# Side-chain recognition between a minibinder and HapK

The target is the REDY-like protein HapK from Sphingomonadaceae.

Target sequence: MARFHIVFNTAAKPGRGEEYSEWCRVQHFPDIMRVPGLVSAKRFKVMGKGGEDQDRFVAILEVECDDPRDVMREIGRRNGTPEMPGSDCYDPASVTVTFTELEGEWNAAA

Starting binder sequence: DERRRRAEEGLRLAMRVAEAGEGSDAEIDALIEVVEEFEDDDDLMVIAMYARSVVNRLRDRRRRRRQ

This is the structural model for those sequences.
Amino acid sequence: MARFHIVFNTAAKPGRGEEYSEWCRVQHFPDIMRVPGLVSAKRFKVMGKGGEDQDRFVAILEVECDDPRDVMREIGRRNGTPEMPGSDCYDPASVTVTFTELEGEWNAAA
Amino acid sequence: DERRRRAEEGLRLAMRVAEAGEGSDAEIDALIEVVEEFEDDDDLMVIAMYARSVVNRLRDRRRRRRQ
């Protein structure tokens, strides 16, 4: 097994950023964390000017597995089922995913 | 390219079906084809995942109506 990050960039539908964040907080991310291989998840608001920029988000899923695509496919299998109820608050055309492999890590001295 | 355009056509279908909250058997079959064609493509699998979520929601809705 190795350590990977799956990085999502997404946008809420116009004016629905808070709704998207709330659905992620109470429903979607708890469901994601039950997927085998998930180590942690962090969700970020993209900083920018105006309301449209505040409707963009980055999610970084840390996974430990043999192939992060298998974790992604399992999320896909659960999506829209009672295990992982969906929402219409985000723009599916906005979604990109990047698979990354840990190459190095540096921590500030205590 | 032509592969990406087919995937984007599938995405548009999935979005229309999701908005309608229903789809014909032919539309569901087309979405399943989108899933099968693109779920192993690093660049296009997000489209396959969305299409699968739409199919899953419709199947769940049909099951609940039978109960």
């Amino acid at each position: 097994m190795a350590r990977f990050h799956i990085v999502f960039n997404t946008a809420a539908k116009p004016g629905r950023g808070e709704e998207y964040s709330e659905w992620c907080r109470v429903q979607h991310f708890p469901d994601i964390m039950r997927v085998p291989g998930l180590v942690s998840a962090k969700r970020f608001k993209v900083m920018g000017k105006g309301g449209e920029d505040q409707d963009r988000f980055v999610a970084i899923l840390e996974v430990e597995c043999d192939d992060p695509r298998d974790v992604m496919r399992e999320i896909g299998r659960r999506n829209g089922t009672p295990e992982m109820p969906g929402s219409d608050c985000y723009d599916p055309a906005s979604v990109t995913v990047t698979f990354t492999e840990l190459e190095g890590e540096w921590n500030a001295a205590a | 390219d032509e592969r990406r355009r087919r995937a984007e056509e599938g995405l548009r279908l999935a979005m229309r079906v999701a908005e309608a909250g229903e789809g014909s058997d032919a539309e569901i079959d087309a979405l399943i084809e989108v899933v099968e064609e693109f779920e192993d493509d690093d660049d296009l699998m997000v489209i396959a995942m969305y299409a699968r979520s739409v199919v899953n929601r419709l199947r769940d809705r049909r099951r609940r109506r039978r109960q």

All structures and binding effects described here come from computation rather than measurement.

1. The Y50→L, R52→H mutant is predicted to bind far less tightly than the starting design, which serves as the template until a mutant improves on it. Both positions lie in binder helix 3. L50 still touches target P92, and H52 still lies against target G76 and R77, but binder M15 loses P92 and binder M49 loses I75. The shorter side chains may seat the binder less snugly, although their effects cannot be separated here.

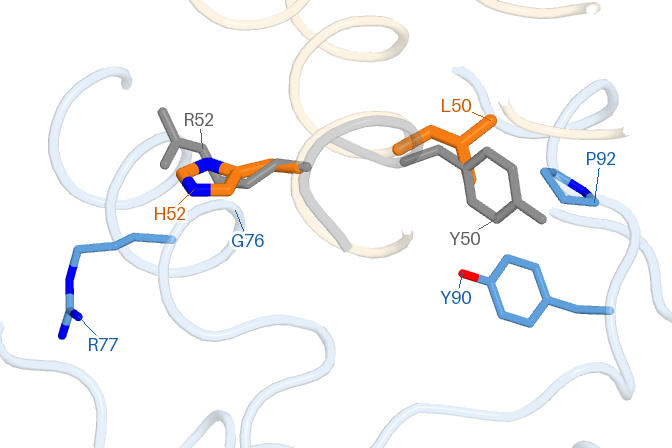
R52→H and Y50→L near target G76, R77, Y90 and P92, with old side chains gray, new ones orange and target residues blue. These views use one predicted model apiece and draw its polar contacts as dashes; some don't hold up in repeat predictions, and the text doesn't count them.

2. With M45→Y and Y50→L, the binder is expected to associate far less readily than the template. The original M45, in helix 3, rests on target M72 and F99, and Y50 rests on P92. The mutant has no reliably modelled position on the target, so its contacts cannot be read. Both mutants so far replace the ring at 50, which casts suspicion on that loss.

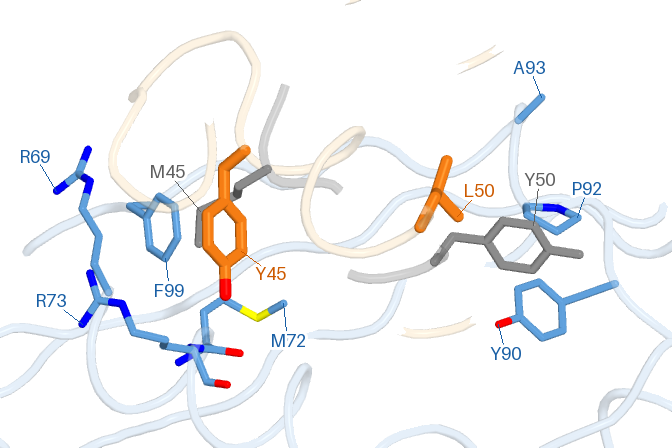
M45→Y and Y50→L, with target R69, M72, P92 and F99.

3. For E39→D with D60→E, predicted binding improves. In a binder loop, E39 only grazes target R73, whereas D39 hydrogen-bonds to it through its own backbone. In helix 3, the longer E60 keeps the contact with target P82. Binder D40 gives up its salt bridge to R73, and M49 loses I75. The loop may sit more favorably, but either mutation could supply the gain. This mutant becomes the template.

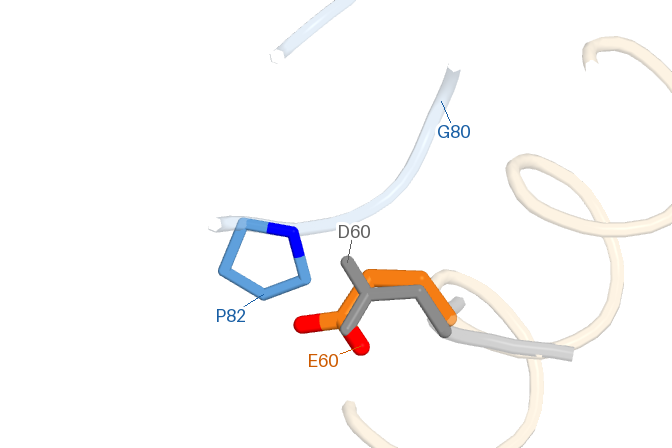
D60→E beside target G80 and P82.

4. With D40→Y and M45→F in place, the binder is predicted to bind worse than the template. Y40 lies against target R73, which D40 scarcely reaches, and F45 trades target R69 for V97 while keeping M72 and F99. Binder D39 loses its hydrogen bond to R73, and D42 loses contact with F99. The added rings plausibly displace the acidic loop.

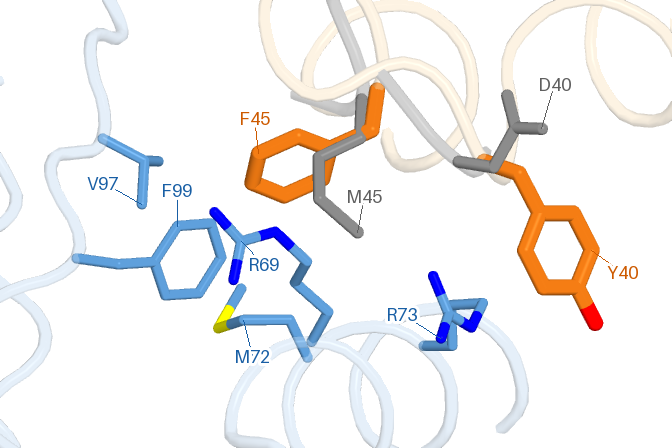
M45→F and D40→Y among target R69, M72, R73, V97 and F99.

5. The Y50→D, E60→A mutant has a far lower predicted affinity than the template. The original residues cover target P92 and P82, respectively, and no dependable arrangement emerges for the mutant complex. A small, charged aspartate is probably a poor substitute for an aromatic face against proline, though shortening residue 60 may also contribute.

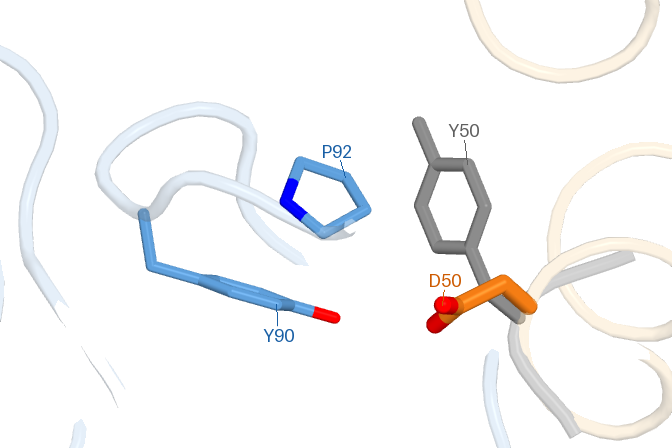
Y50→D near target Y90 and P92.

6. Carrying M15→E and R52→Q, the binder is modelled to associate about as readily as the template. E15, in helix 1, keeps the contact with target P92 but brings its negative charge close to target D91. Q52 holds target G76 and releases R77, while binder M49 regains I75. Unless opposing effects cancel, neither original side chain seems essential. The template is unchanged.

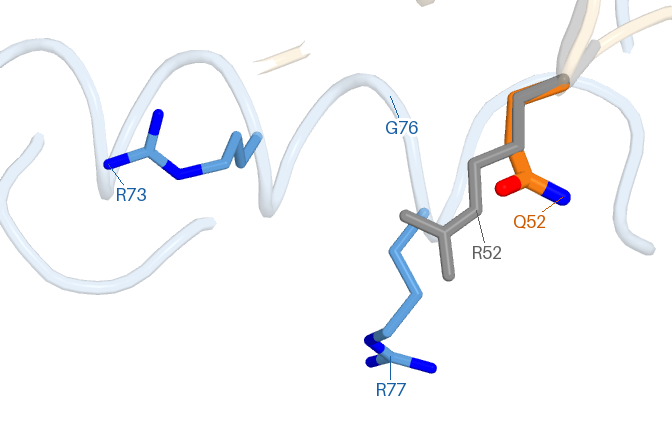
R52→Q near target R73, G76 and R77.

7. For D39→E with V46→P, predicted binding holds steady. Residue 39 loses its hydrogen bond to target R73, and the salt bridge from binder D40 returns. V46 touches target M72, V95 and V97, whereas P46 lies along V95, T96 and V97. Binder M45 also gains V97, and M49 gains I75. Proline is probably tolerated because it sits near the start of helix 3, where its missing backbone NH matters little. Neither mutation is kept.

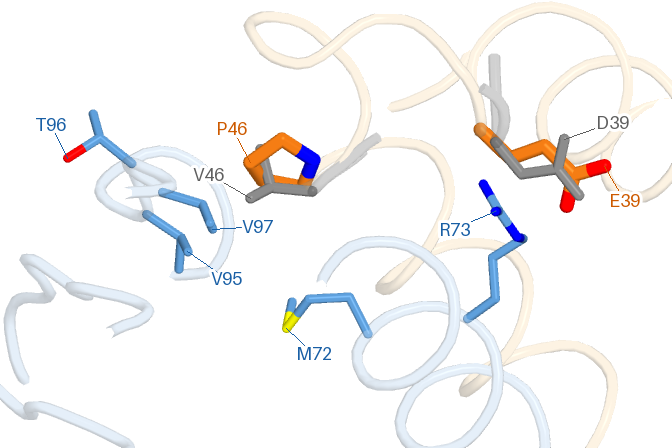
V46→P and D39→E, with target M72, R73, V95, T96 and V97.

8. Once D42→E and E60→T are introduced, the binder is expected to bind worse than the template. In the loop, E42 preserves the salt bridge to target R69 and the contact with F99, but no longer packs against R69. T60 only brushes target G80 and P82, whereas E60 rests on P82. Looser packing at either end of the interface could account for the decline.

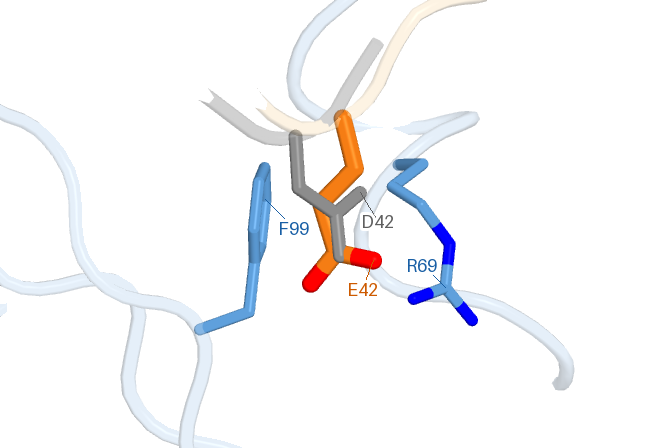
D42→E beside target R69 and F99.

9. The L11→Y, M49→S mutant is predicted to hold the target far less tightly than the template does. In helix 1, Y11 adds target P92 to the A93 contact that leucine makes. In the middle of helix 3, S49 hydrogen-bonds to target N79 but abandons the methionine's packing on M72 and G76. A polar bond appears to be poor compensation for that nonpolar cover.

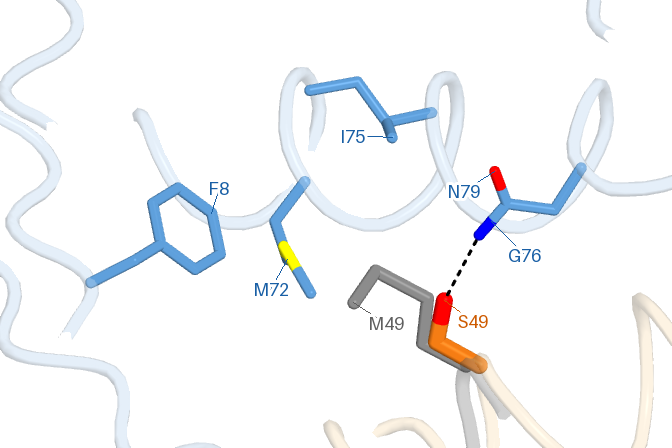
M49→S among target M72, I75, G76 and N79.

10. With F38→H and M49→S, modelled association is weaker than for the template. Residue 38, in helix 2, has no persistent target contact in either form. S49 again exchanges M72 and G76 for a hydrogen bond to target N79. The repeated decline implicates the serine, and its smaller size here suggests that Y11 adds a cost in the preceding mutant.

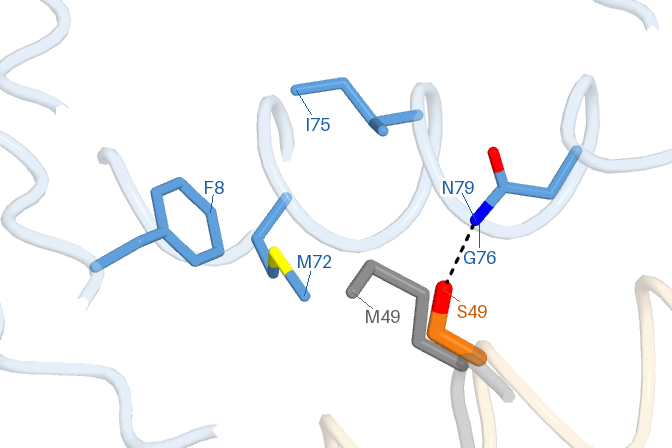
M49→S, with target F8, M72, I75, G76 and N79.

11. For V46→I with S53→N, predicted binding worsens. I46 keeps target V95 and V97 but loses M72. N53, also in helix 3, stays against target N79 and adds a hydrogen bond to the backbone of G80, while binder M49 picks up I75. These gains do not explain the result, though one or both larger side chains may fit awkwardly.

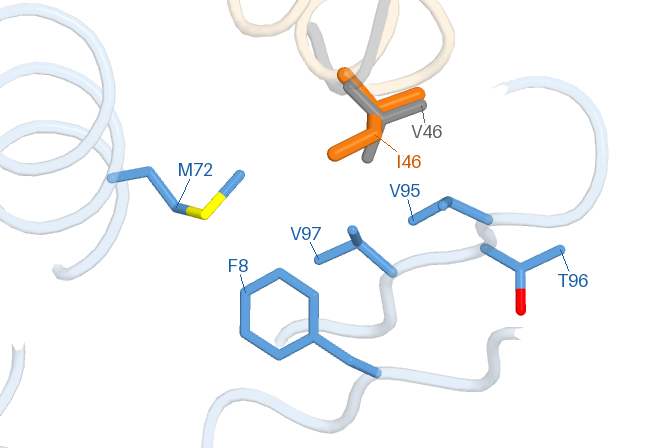
V46→I near target M72, V95, T96 and V97.

12. With M45→F and M49→N in place, the binder is computed to bind worse than the template. F45 again shifts from target R69 toward V97, and the shorter, polar N49 retains only G76. As in mutant 4, binder D39 loses R73 and D42 loses F99. That recurrence suggests that the rigid ring at 45 disturbs the neighboring loop.

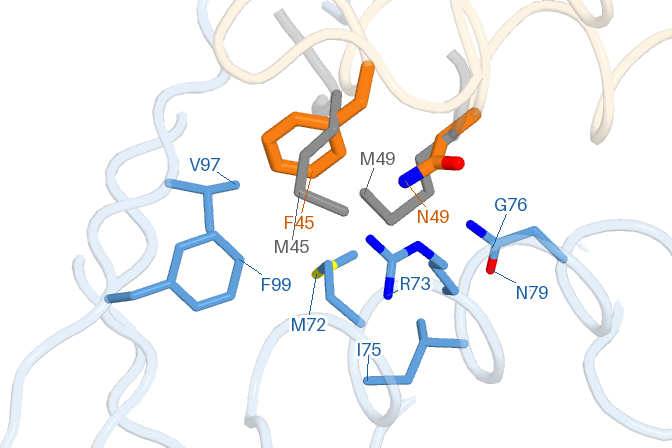
M45→F and M49→N, with target M72, G76, V97 and F99.

13. The F38→H, R52→Q mutant is predicted to bind about as tightly as the template, which stays in place. H38, like F38, makes no lasting target contact, and Q52 again keeps target G76 without R77. Both mutations seem tolerated, strengthening the inference that S49 causes the decline in mutant 10.

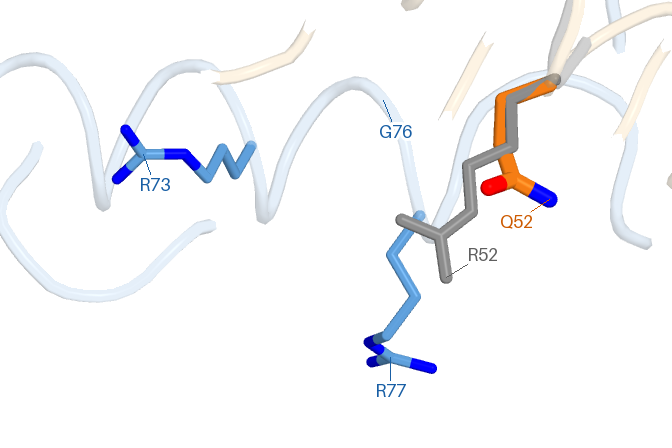
R52→Q alongside target R73, G76 and R77.

14. Bearing M49→L and Y50→F, the binder is expected to associate about as readily as the template. L49 covers target M72 and G76 and reaches I75, F50 stays on P92, and binder N56 gains a hydrogen bond to the backbone of G76. The requirements appear to be nonpolar bulk at 49 and a ring at 50, with the tyrosine hydroxyl dispensable. The mutations are not carried forward.

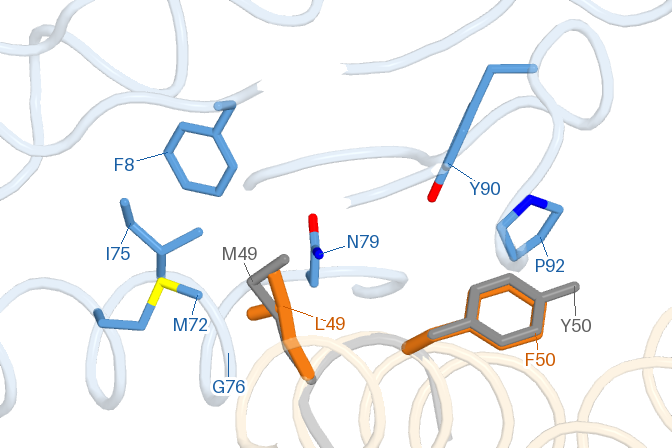
M49→L and Y50→F, with target M72, I75, G76 and P92.

15. For D42→V with M45→L, predicted binding worsens sharply. V42 touches target R69 and F99 but cannot form the aspartate's salt bridge. L45 keeps R69 and M72 but falls short of F99. Although binder M49 gains I75, this end of the interface loses both a charge pair and nonpolar packing, and either loss may matter.

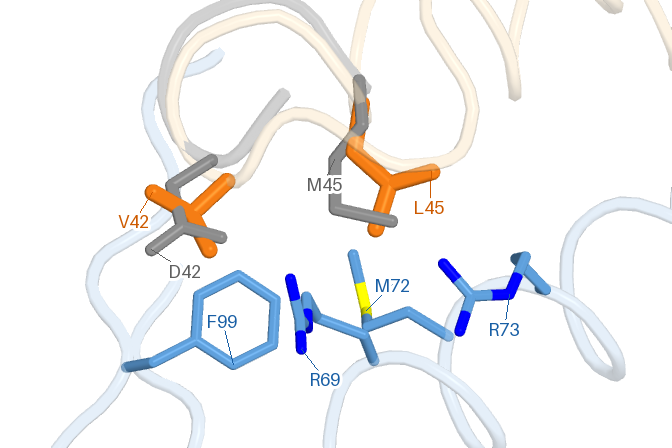
M45→L and D42→V among target R69, M72, R73 and F99.

16. With V46→N and N56→W, the binder is predicted to bind much worse than the template. N46 hydrogen-bonds to the backbone of target V95 but leaves M72 and V97. In helix 3, W56 lies on target T81 and P82, forfeiting the asparagine's hydrogen bonds to the backbone of R77 and N79. Binder D39, R52 and R57 also lose contacts. The pair seems doubly mismatched, placing an amide on a nonpolar patch and a bulky ring where the target backbone offers hydrogen bonds.

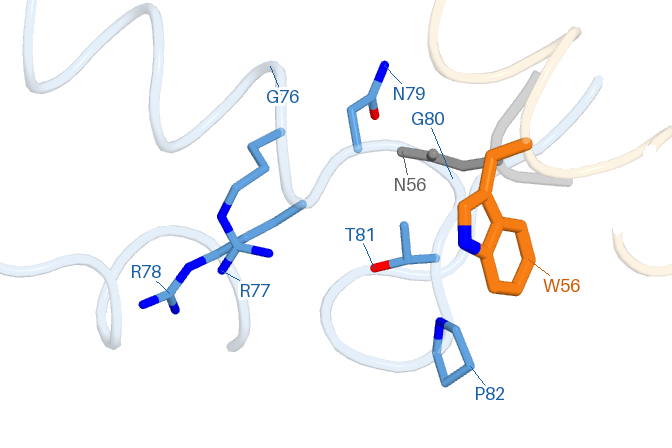
N56→W beside target R77, N79, G80, T81 and P82.

17. The V46→P, R57→E mutant is predicted to bind more tightly than the template. P46 again lies along target V95, T96 and V97, and binder M49 regains I75. E57, in helix 3, only skims target G80, on which arginine rests. The contrast with mutant 7 could mean that E57 helps, or that a benefit of proline is offset there by the loss of D39. This mutant becomes the template.

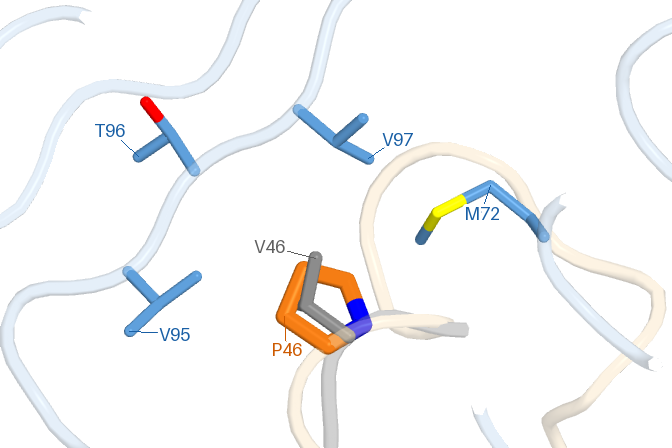
V46→P against target M72, V95, T96 and V97.

18. With R6→Q and V34→T, modelled association is far weaker than for the template. Neither position, in helices 1 and 2 respectively, holds a steady target contact before or after. Binder E57 even gains a hydrogen bond to the backbone of target G86. The contacts leave the decline unexplained, though an effect on the binder's own fold is possible.

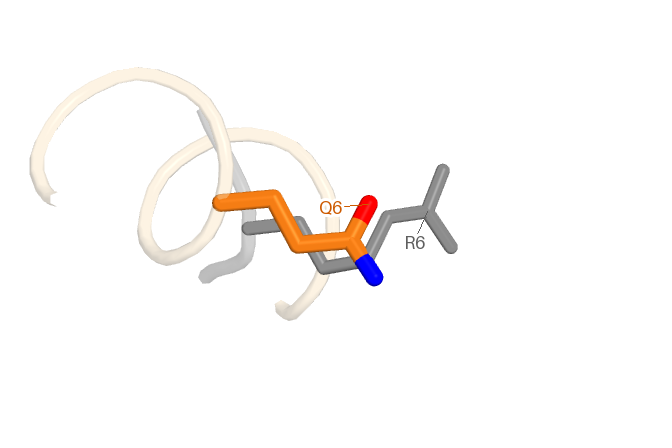
R6→Q, with no target residue close enough to be drawn.

The best design overall is mutant 17, which carries E39→D, V46→P, R57→E and D60→E. It is predicted to bind better than the starting design, and its interface is modelled with confidence.

Final binder sequence: DERRRRAEEGLRLAMRVAEAGEGSDAEIDALIEVVEEFDDDDDLMPIAMYARSVVNELRERRRRRRQ

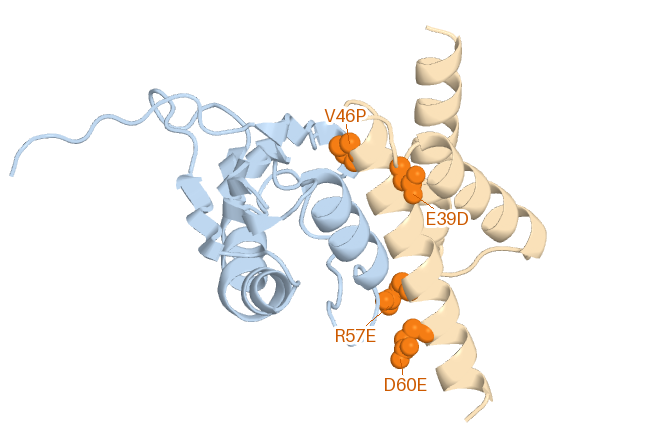
The final complex, with the target pale blue, the binder pale orange and side chains that differ from the start as orange spheres.

Because the mutations come in pairs, preferences at single positions remain inferences. The predictions favor a nonpolar core on binder helix 3: flexible methionine at 45 against target M72 and F99, compact proline or valine at 46 on the V95–V97 stretch, methionine or leucine at 49 over M72, I75 and G76, and an aromatic ring at 50 on P92. Binder L11 and M15 flank this core at target A93 and P92.

Around the core, the predictions favor binder D42 paired with target R69, D39 beside R73, a small serine at 53 against N79, N56 bonded to the backbone of R77 and N79, and E60 reaching P82. Positions 15, 38 and 52 tolerate some change, and 57 accepts glutamate. The predictions argue against rings at 45 or 56, polar residues at 46 or 49, removing the ring at 50 or the charge at 42, and assuming that residues away from the interface can be changed freely.